Q: The target is a CinA C-terminal domain-containing protein from Exobasidiales: MSYPTPELQPLLEEIGSLLNETGQTLAIAESTTGGLLSAALLSVNGAAGWYKGGAVLYTLDARSEYAGWTKEDVENYRGPTEGVASTLANGVKKRLNATLCIGEAGIAGPMSPSRRLPPGLTCLAIARDDGPPITKTVMTGVRDRIVNMHAFTEEALKLLHETLTKMKQGNAKL

The starting binder is a nanobody: QVQLQESGGGLVQAGGSLRLSCAASGSTISNLIVGWYRQAPGKQREFVAISLTFYTFSAGSVKGRFTISRDNAKNTVYLQMNSLEPEDTAVYYCNVQEGVDEYWGQGTQVTVSA

Predicted starting complex, target first:
């Protein structure tokens, strides 16, 4: 079994082409995807031209060390939100001096900290230079950890593709 | 708001095959997470298979025997069920996730005789 799958490869190649065409650079602030986002993106030939780096921010310690979370951020953390994904994306974007950063914070399962935060929930953000982060919340409806890691990765890549497509078309969001 | 209608269930002998269909209306499902679940009498509903946009996965109990697929032009999801066993007897439900909203069909009965 190969990763990324043959089905995912055309999307990844188009993302690389769009990054080159728009002049954007990309950083990755992933948590529950566990490195799958970076691995998928780095499979693209020519990624050195736009990939600035990434961090796997699964633990609060990693968020402090790699994403600039303060003691207050750690103390106030109550599980994944679009706000959390945005802060992770902004922190890594700043540290790597990228123009875009994907942030991801979710619950892959099978266990969850509460019924309000079920397995299959993820919050995504794309931090950017010229506007607030673009965010999305996804529910997969399944408890399977590996399926959820893949689903979260695909949803993040689709969100990035949509964002880049709009940037190419000159559709700036304020 | 997605409406889902399953079909293709029925009675089949062990070792046989069935293909379930789930027709969706009210929204396009091509970029949505779609899946199949089943519930046997007296048991909890359990995961069977899921189709992401670029990845499919089947539960361990049906891996290699059941395959989820879809025809985006027909806005329809399929479950190909091969090498059926009596333990596969259940009501099969189609599921669609749209963001944080979930949608379920009414179910179709599959009965596998020894």
């Amino acid at each position: 079994m190969s990763y990324p799958t043959p089905e995912l490869q055309p999307l990844l190649e188009e993302i690389g082409s769009l990054l080159n065409e728009t002049g954007q650079t990309l950083a990755i602030a992933e948590s529950t995807t566990g490195g799958l986002l970076s691995a998928a993106l780095l499979s693209v030939n020519g990624a050195a031209g736009w990939y600035k780096g990434g961090a796997v921010l699964y633990t609060l310690d990693a968020r402090s060390e790699y994403a600039g979370w303060t003691k207050e951020d750690v103390e106030n953390y109550r599980g994944p939100t679009e706000g959390v994904a945005s802060t992770l994306a902004n922190g890594v974007k700043k540290r790597l001096n990228a123009t875009l950063c994907i942030g991801e914070a979710g619950i892959a399962g099978p266990m969850s900290p509460s019924r309000r935060l079920p397995p299959g929930l993820t919050c995504l953000a794309i931090a950017r230079d010229d506007g607030p982060p673009i965010t999305k919340t996804v529910m997969t409806g399944v408890r399977d950890r590996i399926v959820n890691m893949h689903a979260f990765t695909e949803e993040a890549l689709k969100l990035l593709h949509e964002t880049l497509t709009k940037m190419k078309q000159g559709n700036a969001k304020l | 708001q997605v409406q889902l209608q399953e079909s293709g269930g029925g009675l089949v002998q062990a070792g046989g095959s069935l293909r379930l269909s789930c027709a969706a209306s009210g929204s396009t499902i091509s970029n949505l997470i779609v899946g199949w679940y089943r519930q046997a009498p007296g048991k909890q509903r359990e995961f069977v298979a899921i189709s992401l946009t670029f990845y499919t996965f089947s539960a361990g109990s049906v891996k290699g025997r059941f395959t989820i697929s879809r025809d985006n032009a027909k806005n329809t999801v399929y479950l190909q069920m091969n090498s059926l066993e009596p333990e596969d007897t259940a009501v099969y439900y189609c599921n669609v996730q749209e963001g944080v909203d979930e949608y379920w069909g009414q179910g179709t009965q599959v009965t596998v005789s020894a």

How does it sit?

A: All structures and binding effects here are computed, not measured. Numbering runs sequentially along each chain.

The binder's CDR2 lies against target helices, with Leu52 on His150, Ala151 and Glu154, and Phe54 among Glu7, Leu8, Leu11, Glu154 and Lys158. Binder Ile33, Tyr37, Phe47 and CDR3 meet the target's strand and loop from Thr137 to Val142. Each mutant is built on and compared with the template, the best design so far.

Q: True or false: Phe54→Gln with Val100→Met weakens predicted binding.

A: True, greatly. Binder Phe54 nestles against target Leu8 and Leu11, and Val100 against Thr137 and Met139, but the mutant cannot be placed reliably. Polar glutamine may suit those leucines poorly, though neither substitution is isolated.

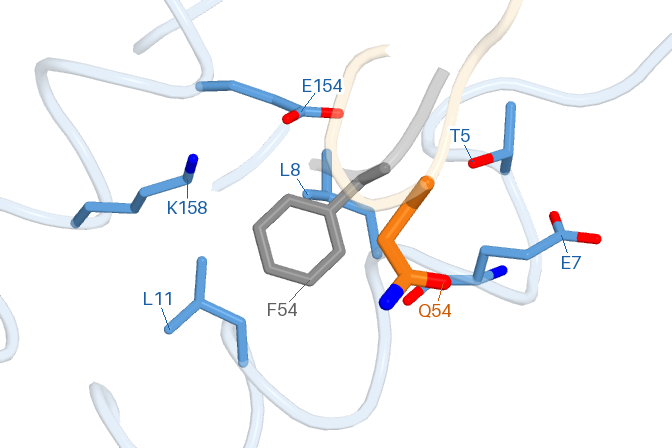
Phe54→Gln near target Leu8, Leu11 and Glu154, with the old side chain gray, the new orange and target residues blue. Throughout, dashed lines are the polar contacts of just the one model drawn; the description keeps to bonds found in a majority of the models.

Q: Does Tyr55→Ala with Phe57→Asp weaken or strengthen the grip?

A: It sharply weakens the predicted grip, leaving the pose uncertain. The binder gives up rings that cover target His150, Asp144 and Val147, and its new aspartate might repel Asp144.

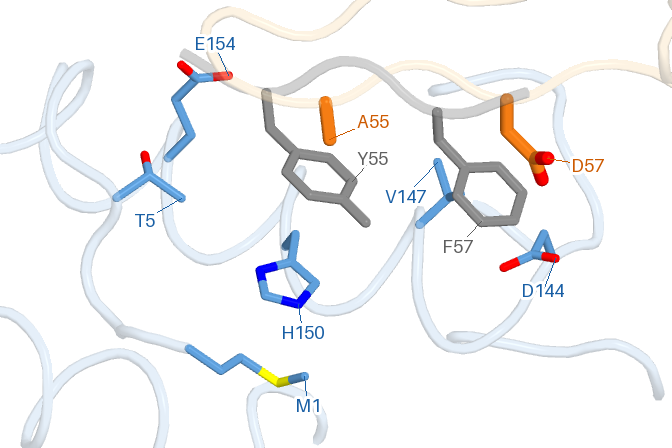
Tyr55→Ala and Phe57→Asp near target Asp144, Val147 and His150.

Q: Does Asn31→Leu with Leu52→Asn enhance affinity?

A: No, predicted affinity is much diminished. Binder Asn31 makes a backbone hydrogen bond to target Lys158, and Leu52 covers target Ala151. No dependable pose emerges, perhaps because asparagine is costly to bury where leucine sits.

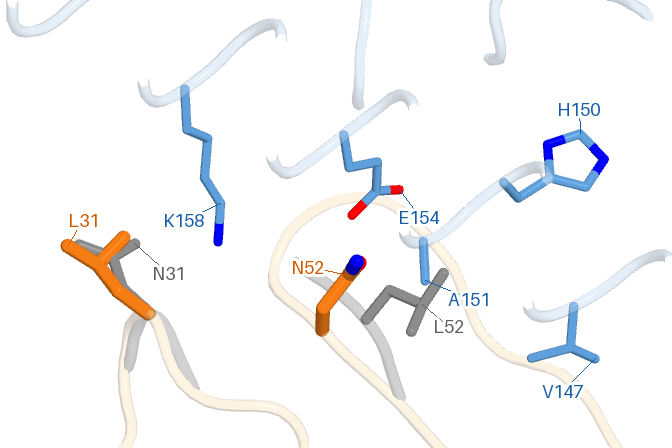
Leu52→Asn and Asn31→Leu, overlaid on the template's pose, near target Ala151 and Lys158.

Q: True or false: with Leu52→Arg and Gly99→Ala, the nanobody binds less well.

A: True, far less well in the prediction, with no clear pose. Arginine probably fits Leu52's site badly, while alanine could disturb the backbone hydrogen bond between binder Gly99 and target Met139.

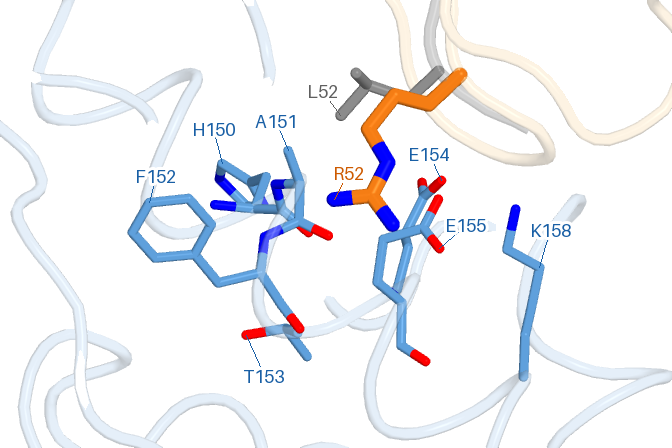
Leu52→Arg, overlaid on the template's pose, near target His150, Ala151 and Glu154.

Q: Do Leu52→Gly and Gln97→Arg loosen or tighten the hold?

A: They loosen the modelled hold. Binder Arg97 spreads beyond glutamine's contact with target Thr140 to Met139 and Gly141. However, Gly52 keeps none of leucine's contacts, and binder Thr53 loses its backbone hydrogen bond to target Glu154, suggesting that leucine helps seat CDR2.

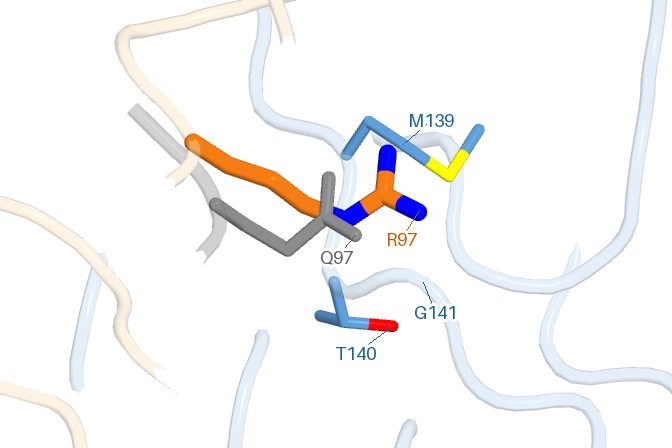
Gln97→Arg beside target Met139, Thr140 and Gly141.

Q: Is affinity higher with Asn31→Lys and Val100→Phe?

A: No, it is predicted to be far lower. The pose is unresolved, so the cause is conjecture: lysine brings like charge toward target Lys158, Asn31's partner, and phenylalanine may crowd valine's spot on target Thr137 and Met139.

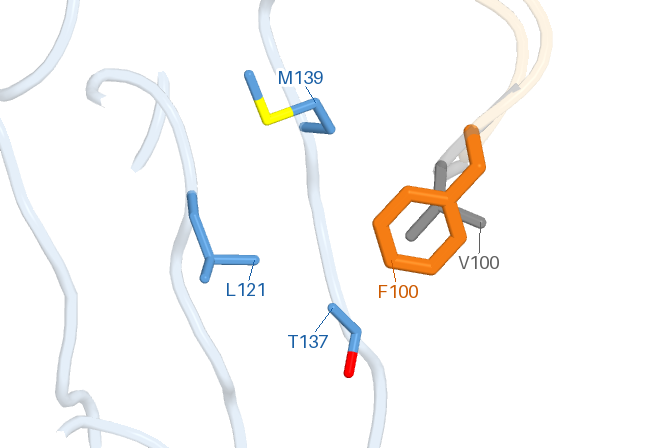
Val100→Phe beside target Leu121, Thr137 and Met139.

Q: True or false: Phe54→Tyr with Gln97→Arg binds less well than the template.

A: False; it is predicted to bind better and becomes the template. Tyr54 keeps phenylalanine's contacts. Where glutamine simply rests on target Thr140, Arg97 hydrogen-bonds to the backbone of Met139 and Thr140, a natural role for a long hydrogen-bond donor. Binder Asn31 also engages target Lys158 more fully. Either substitution could contribute.

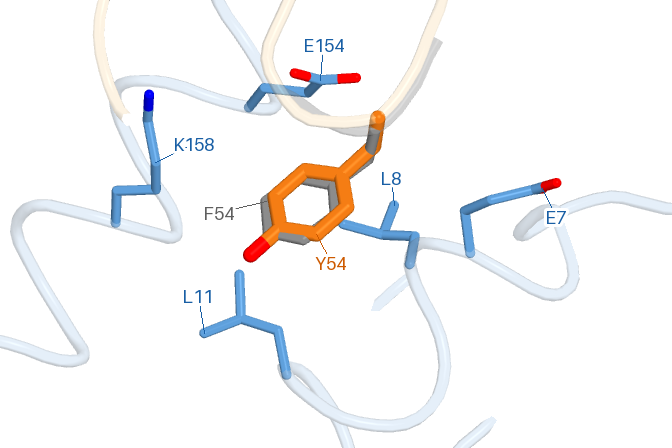
Phe54→Tyr among target Glu7, Leu8, Leu11, Glu154 and Lys158.

Q: What do Tyr54→Asn and Arg97→Phe do to the grip?

A: They weaken it severely in the prediction, and no trustworthy pose remains. Asparagine probably cannot cover target Leu8 and Leu11 as the ring does, and phenylalanine's side chain cannot replace arginine's hydrogen bonds.

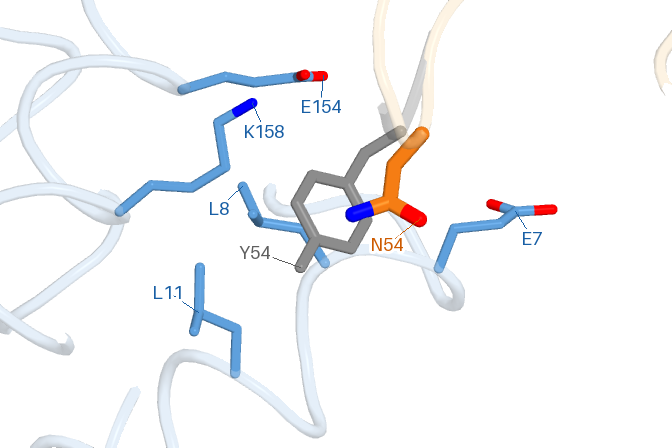
Tyr54→Asn, overlaid on the template's pose, near target Leu8 and Leu11.

Q: Does Ile33→Phe with Phe57→Tyr improve affinity?

A: No, computed affinity falls steeply. Binder Phe33 keeps target Thr140 and adds Ala151 and Glu155, while Tyr57 keeps target Asp144 and Val147 and adds a hydrogen bond to Asp144. These contacts do not explain the loss.

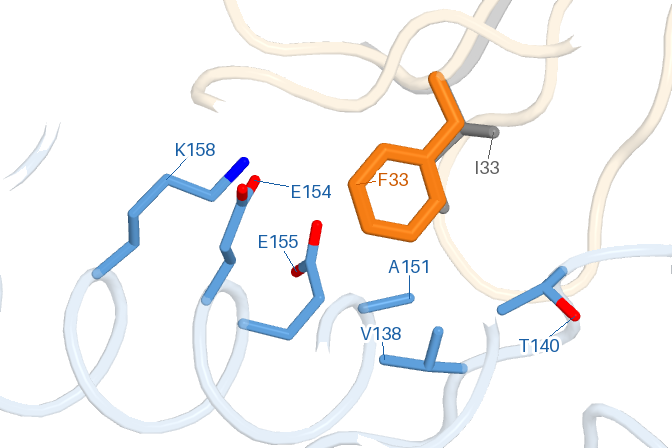
Ile33→Phe near target Thr140, Ala151 and Glu155.

Q: True or false: Leu52→Ile with Val100→Asp reduces predicted binding.

A: True, by a wide margin, and the binder's placement is uncertain. Isoleucine branches nearer the backbone and may fit differently against target Ala151, while aspartate puts charge where valine meets target Thr137 and Met139.

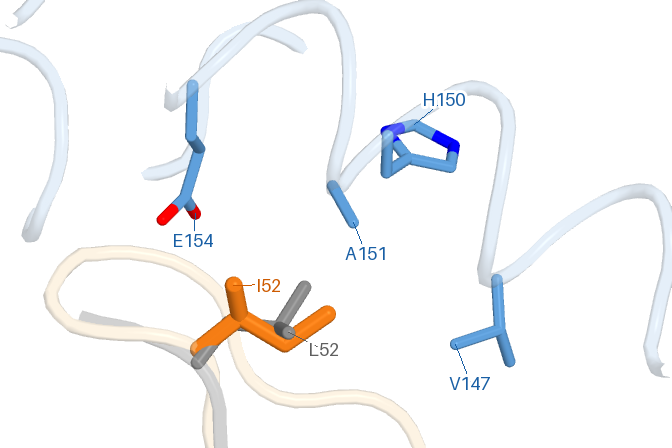
Leu52→Ile beside target His150, Ala151 and Glu154.

Q: Is the grip weaker or stronger with Ile50→Asn and Leu52→Lys?

A: Much weaker, as modelled, without a settled pose. Hydrophobic side chains on target Val142 and Ala151 become polar or charged, which likely makes them harder to bury.

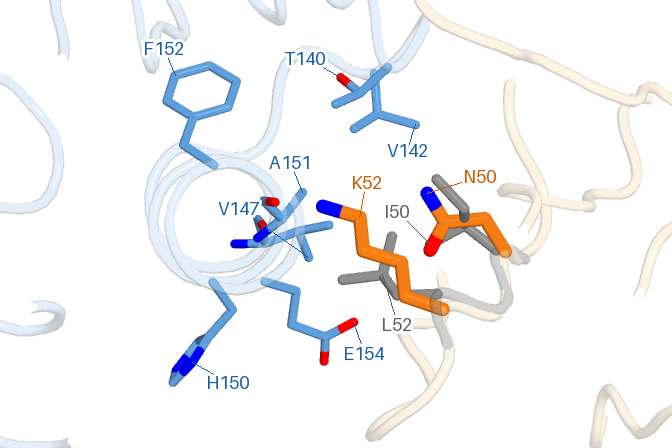
Leu52→Lys and Ile50→Asn, overlaid on the template's pose, near target Val142 and Ala151.

Q: Does Tyr55→Leu with Glu102→Gly enhance affinity?

A: Yes, predicted affinity rises, and this mutant becomes the template. Leu55 retains tyrosine's backbone hydrogen bond to target Glu154 and adds packing against Leu8 and Glu154. Elsewhere, binder Arg97 gains packing on target Met139, while Asn31 loses contacts with target Lys158 and Leu52 with target His150. Leucine's fit may explain the gain, but position 102, which has no lasting contact either way, could act indirectly.

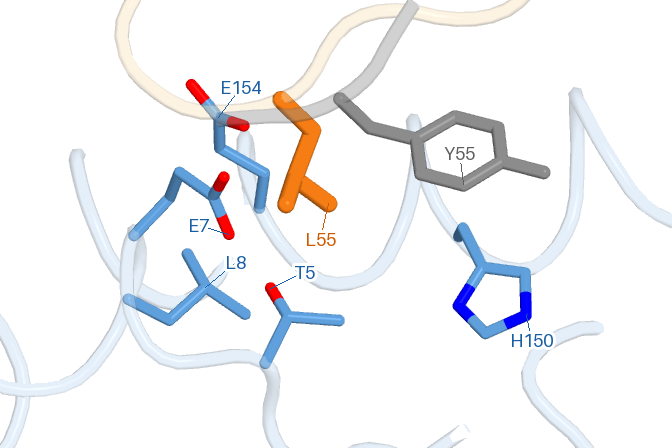
Tyr55→Leu near target Leu8, His150 and Glu154.

Q: True or false: Leu52→Ala with Tyr54→Ser falls short of the template.

A: True, predicted binding is far weaker. Ala52 loses target Ala151 and only grazes Glu154 and Glu155. Ser54 adds a hydrogen bond to target Glu154, apparently poor compensation for losing all the ring's packing.

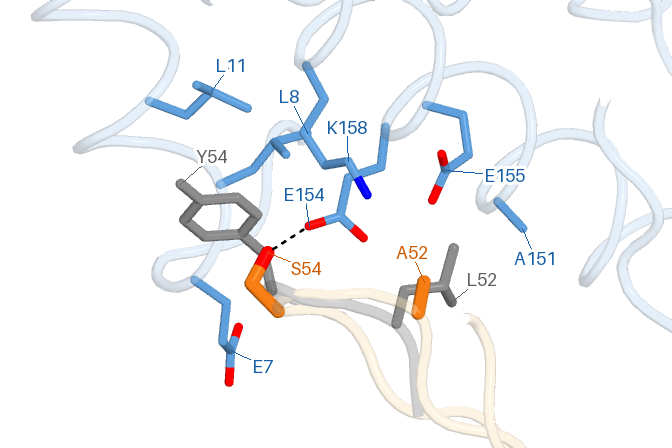
Tyr54→Ser and Leu52→Ala near target Leu8, Ala151 and Glu154.

Q: Do Ile33→Leu and Ile50→Phe weaken or strengthen the hold?

A: They greatly weaken the predicted hold. Both binder positions still touch target Thr140, and Phe50 trades target Val142 for Val147. Shape may matter, but so modest a shift hardly explains the drop.

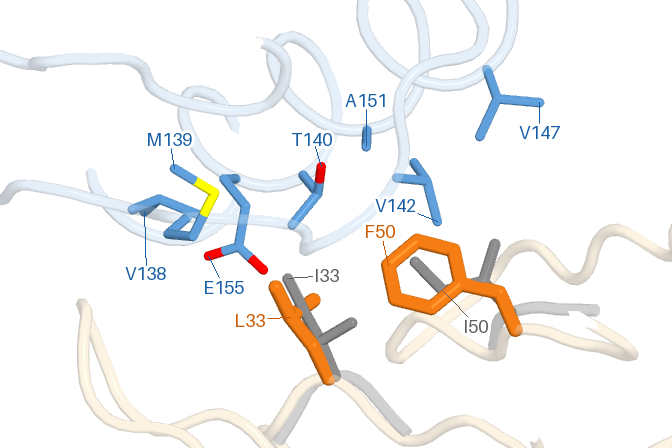
Ile33→Leu and Ile50→Phe near target Thr140, Val142 and Val147.

Q: Does Leu52→Phe with Arg97→Ser raise affinity?

A: No, expected affinity is much lower. Phe52 keeps target Ala151 but exchanges Glu154 for Thr140 and Val147. Ser97 merely brushes target Met139, whereas arginine lies along Met139 to Gly141, so lost reach may contribute.

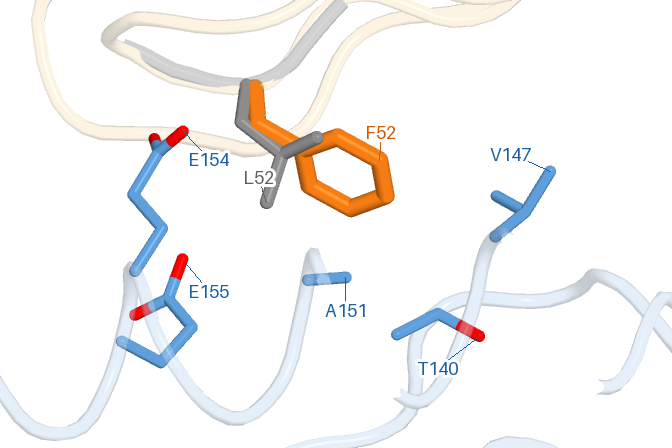
Leu52→Phe near target Thr140, Val147 and Ala151.

Q: True or false: with Leu32→Lys and Thr56→Lys, the nanobody no longer binds as well.

A: False; predicted binding improves, and both substitutions are kept. Neither position touches the target consistently, before or after, though binder Leu52 gains contact with target Glu155, and Leu55 with target His150. The lysines might complement the site's acidic residues or adjust the loops, but the contacts leave the cause open.

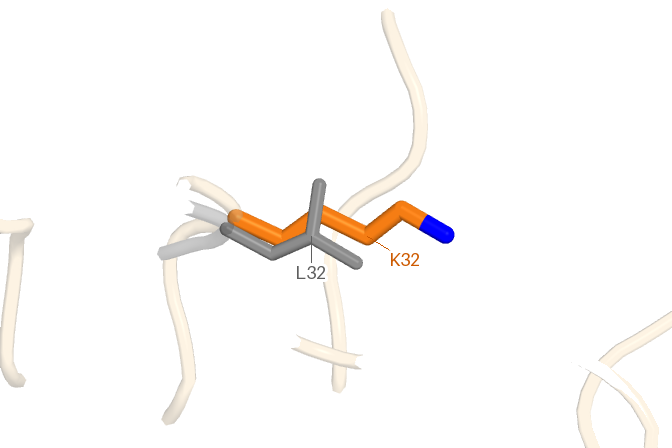
Leu32→Lys, with no target residue close enough to be drawn.

Q: Which design is best overall?

A: The one carrying Leu32→Lys, Phe54→Tyr, Tyr55→Leu, Thr56→Lys, Gln97→Arg and Glu102→Gly. It is predicted to bind far better than the start, with a confidently modelled interface: QVQLQESGGGLVQAGGSLRLSCAASGSTISNKIVGWYRQAPGKQREFVAISLTYLKFSAGSVKGRFTISRDNAKNTVYLQMNSLEPEDTAVYYCNVREGVDGYWGQGTQVTVSA

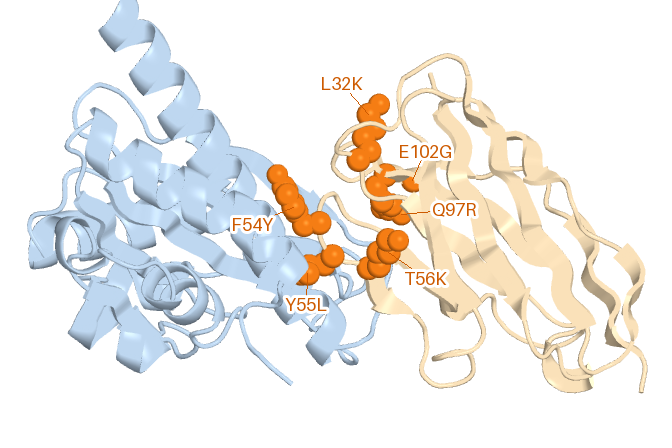
The final complex, with the target pale blue, the binder pale orange and side chains that differ from the start as orange spheres.

Q: What does this target want from a binder?

A: The predictions favor hydrophobic CDR2 side chains against the target's helices: leucine at 52 on Ala151, an aromatic ring at 54 on Leu8 and Leu11, and leucine at 55 on Leu8 and His150. The backbone of binder residues 53 to 55 hydrogen-bonds to target Glu154.

Along the target's strand and loop, they favor binder Arg97 reaching Met139's backbone, Tyr37 bonding to Gly141, Ile33 on Thr140, Phe47 and Ile50 on Val142, and Val100 on Thr137. Lysines are accommodated at binder positions 32 and 56, outside the contact surface.

They disfavor replacing Leu52, putting nonaromatic polar residues at 54, or enlarging 33 and 50 to phenylalanine, and every mutant altering Phe57 or Val100 also fares poorly. Because the substitutions all come in pairs, each single-position preference remains an inference.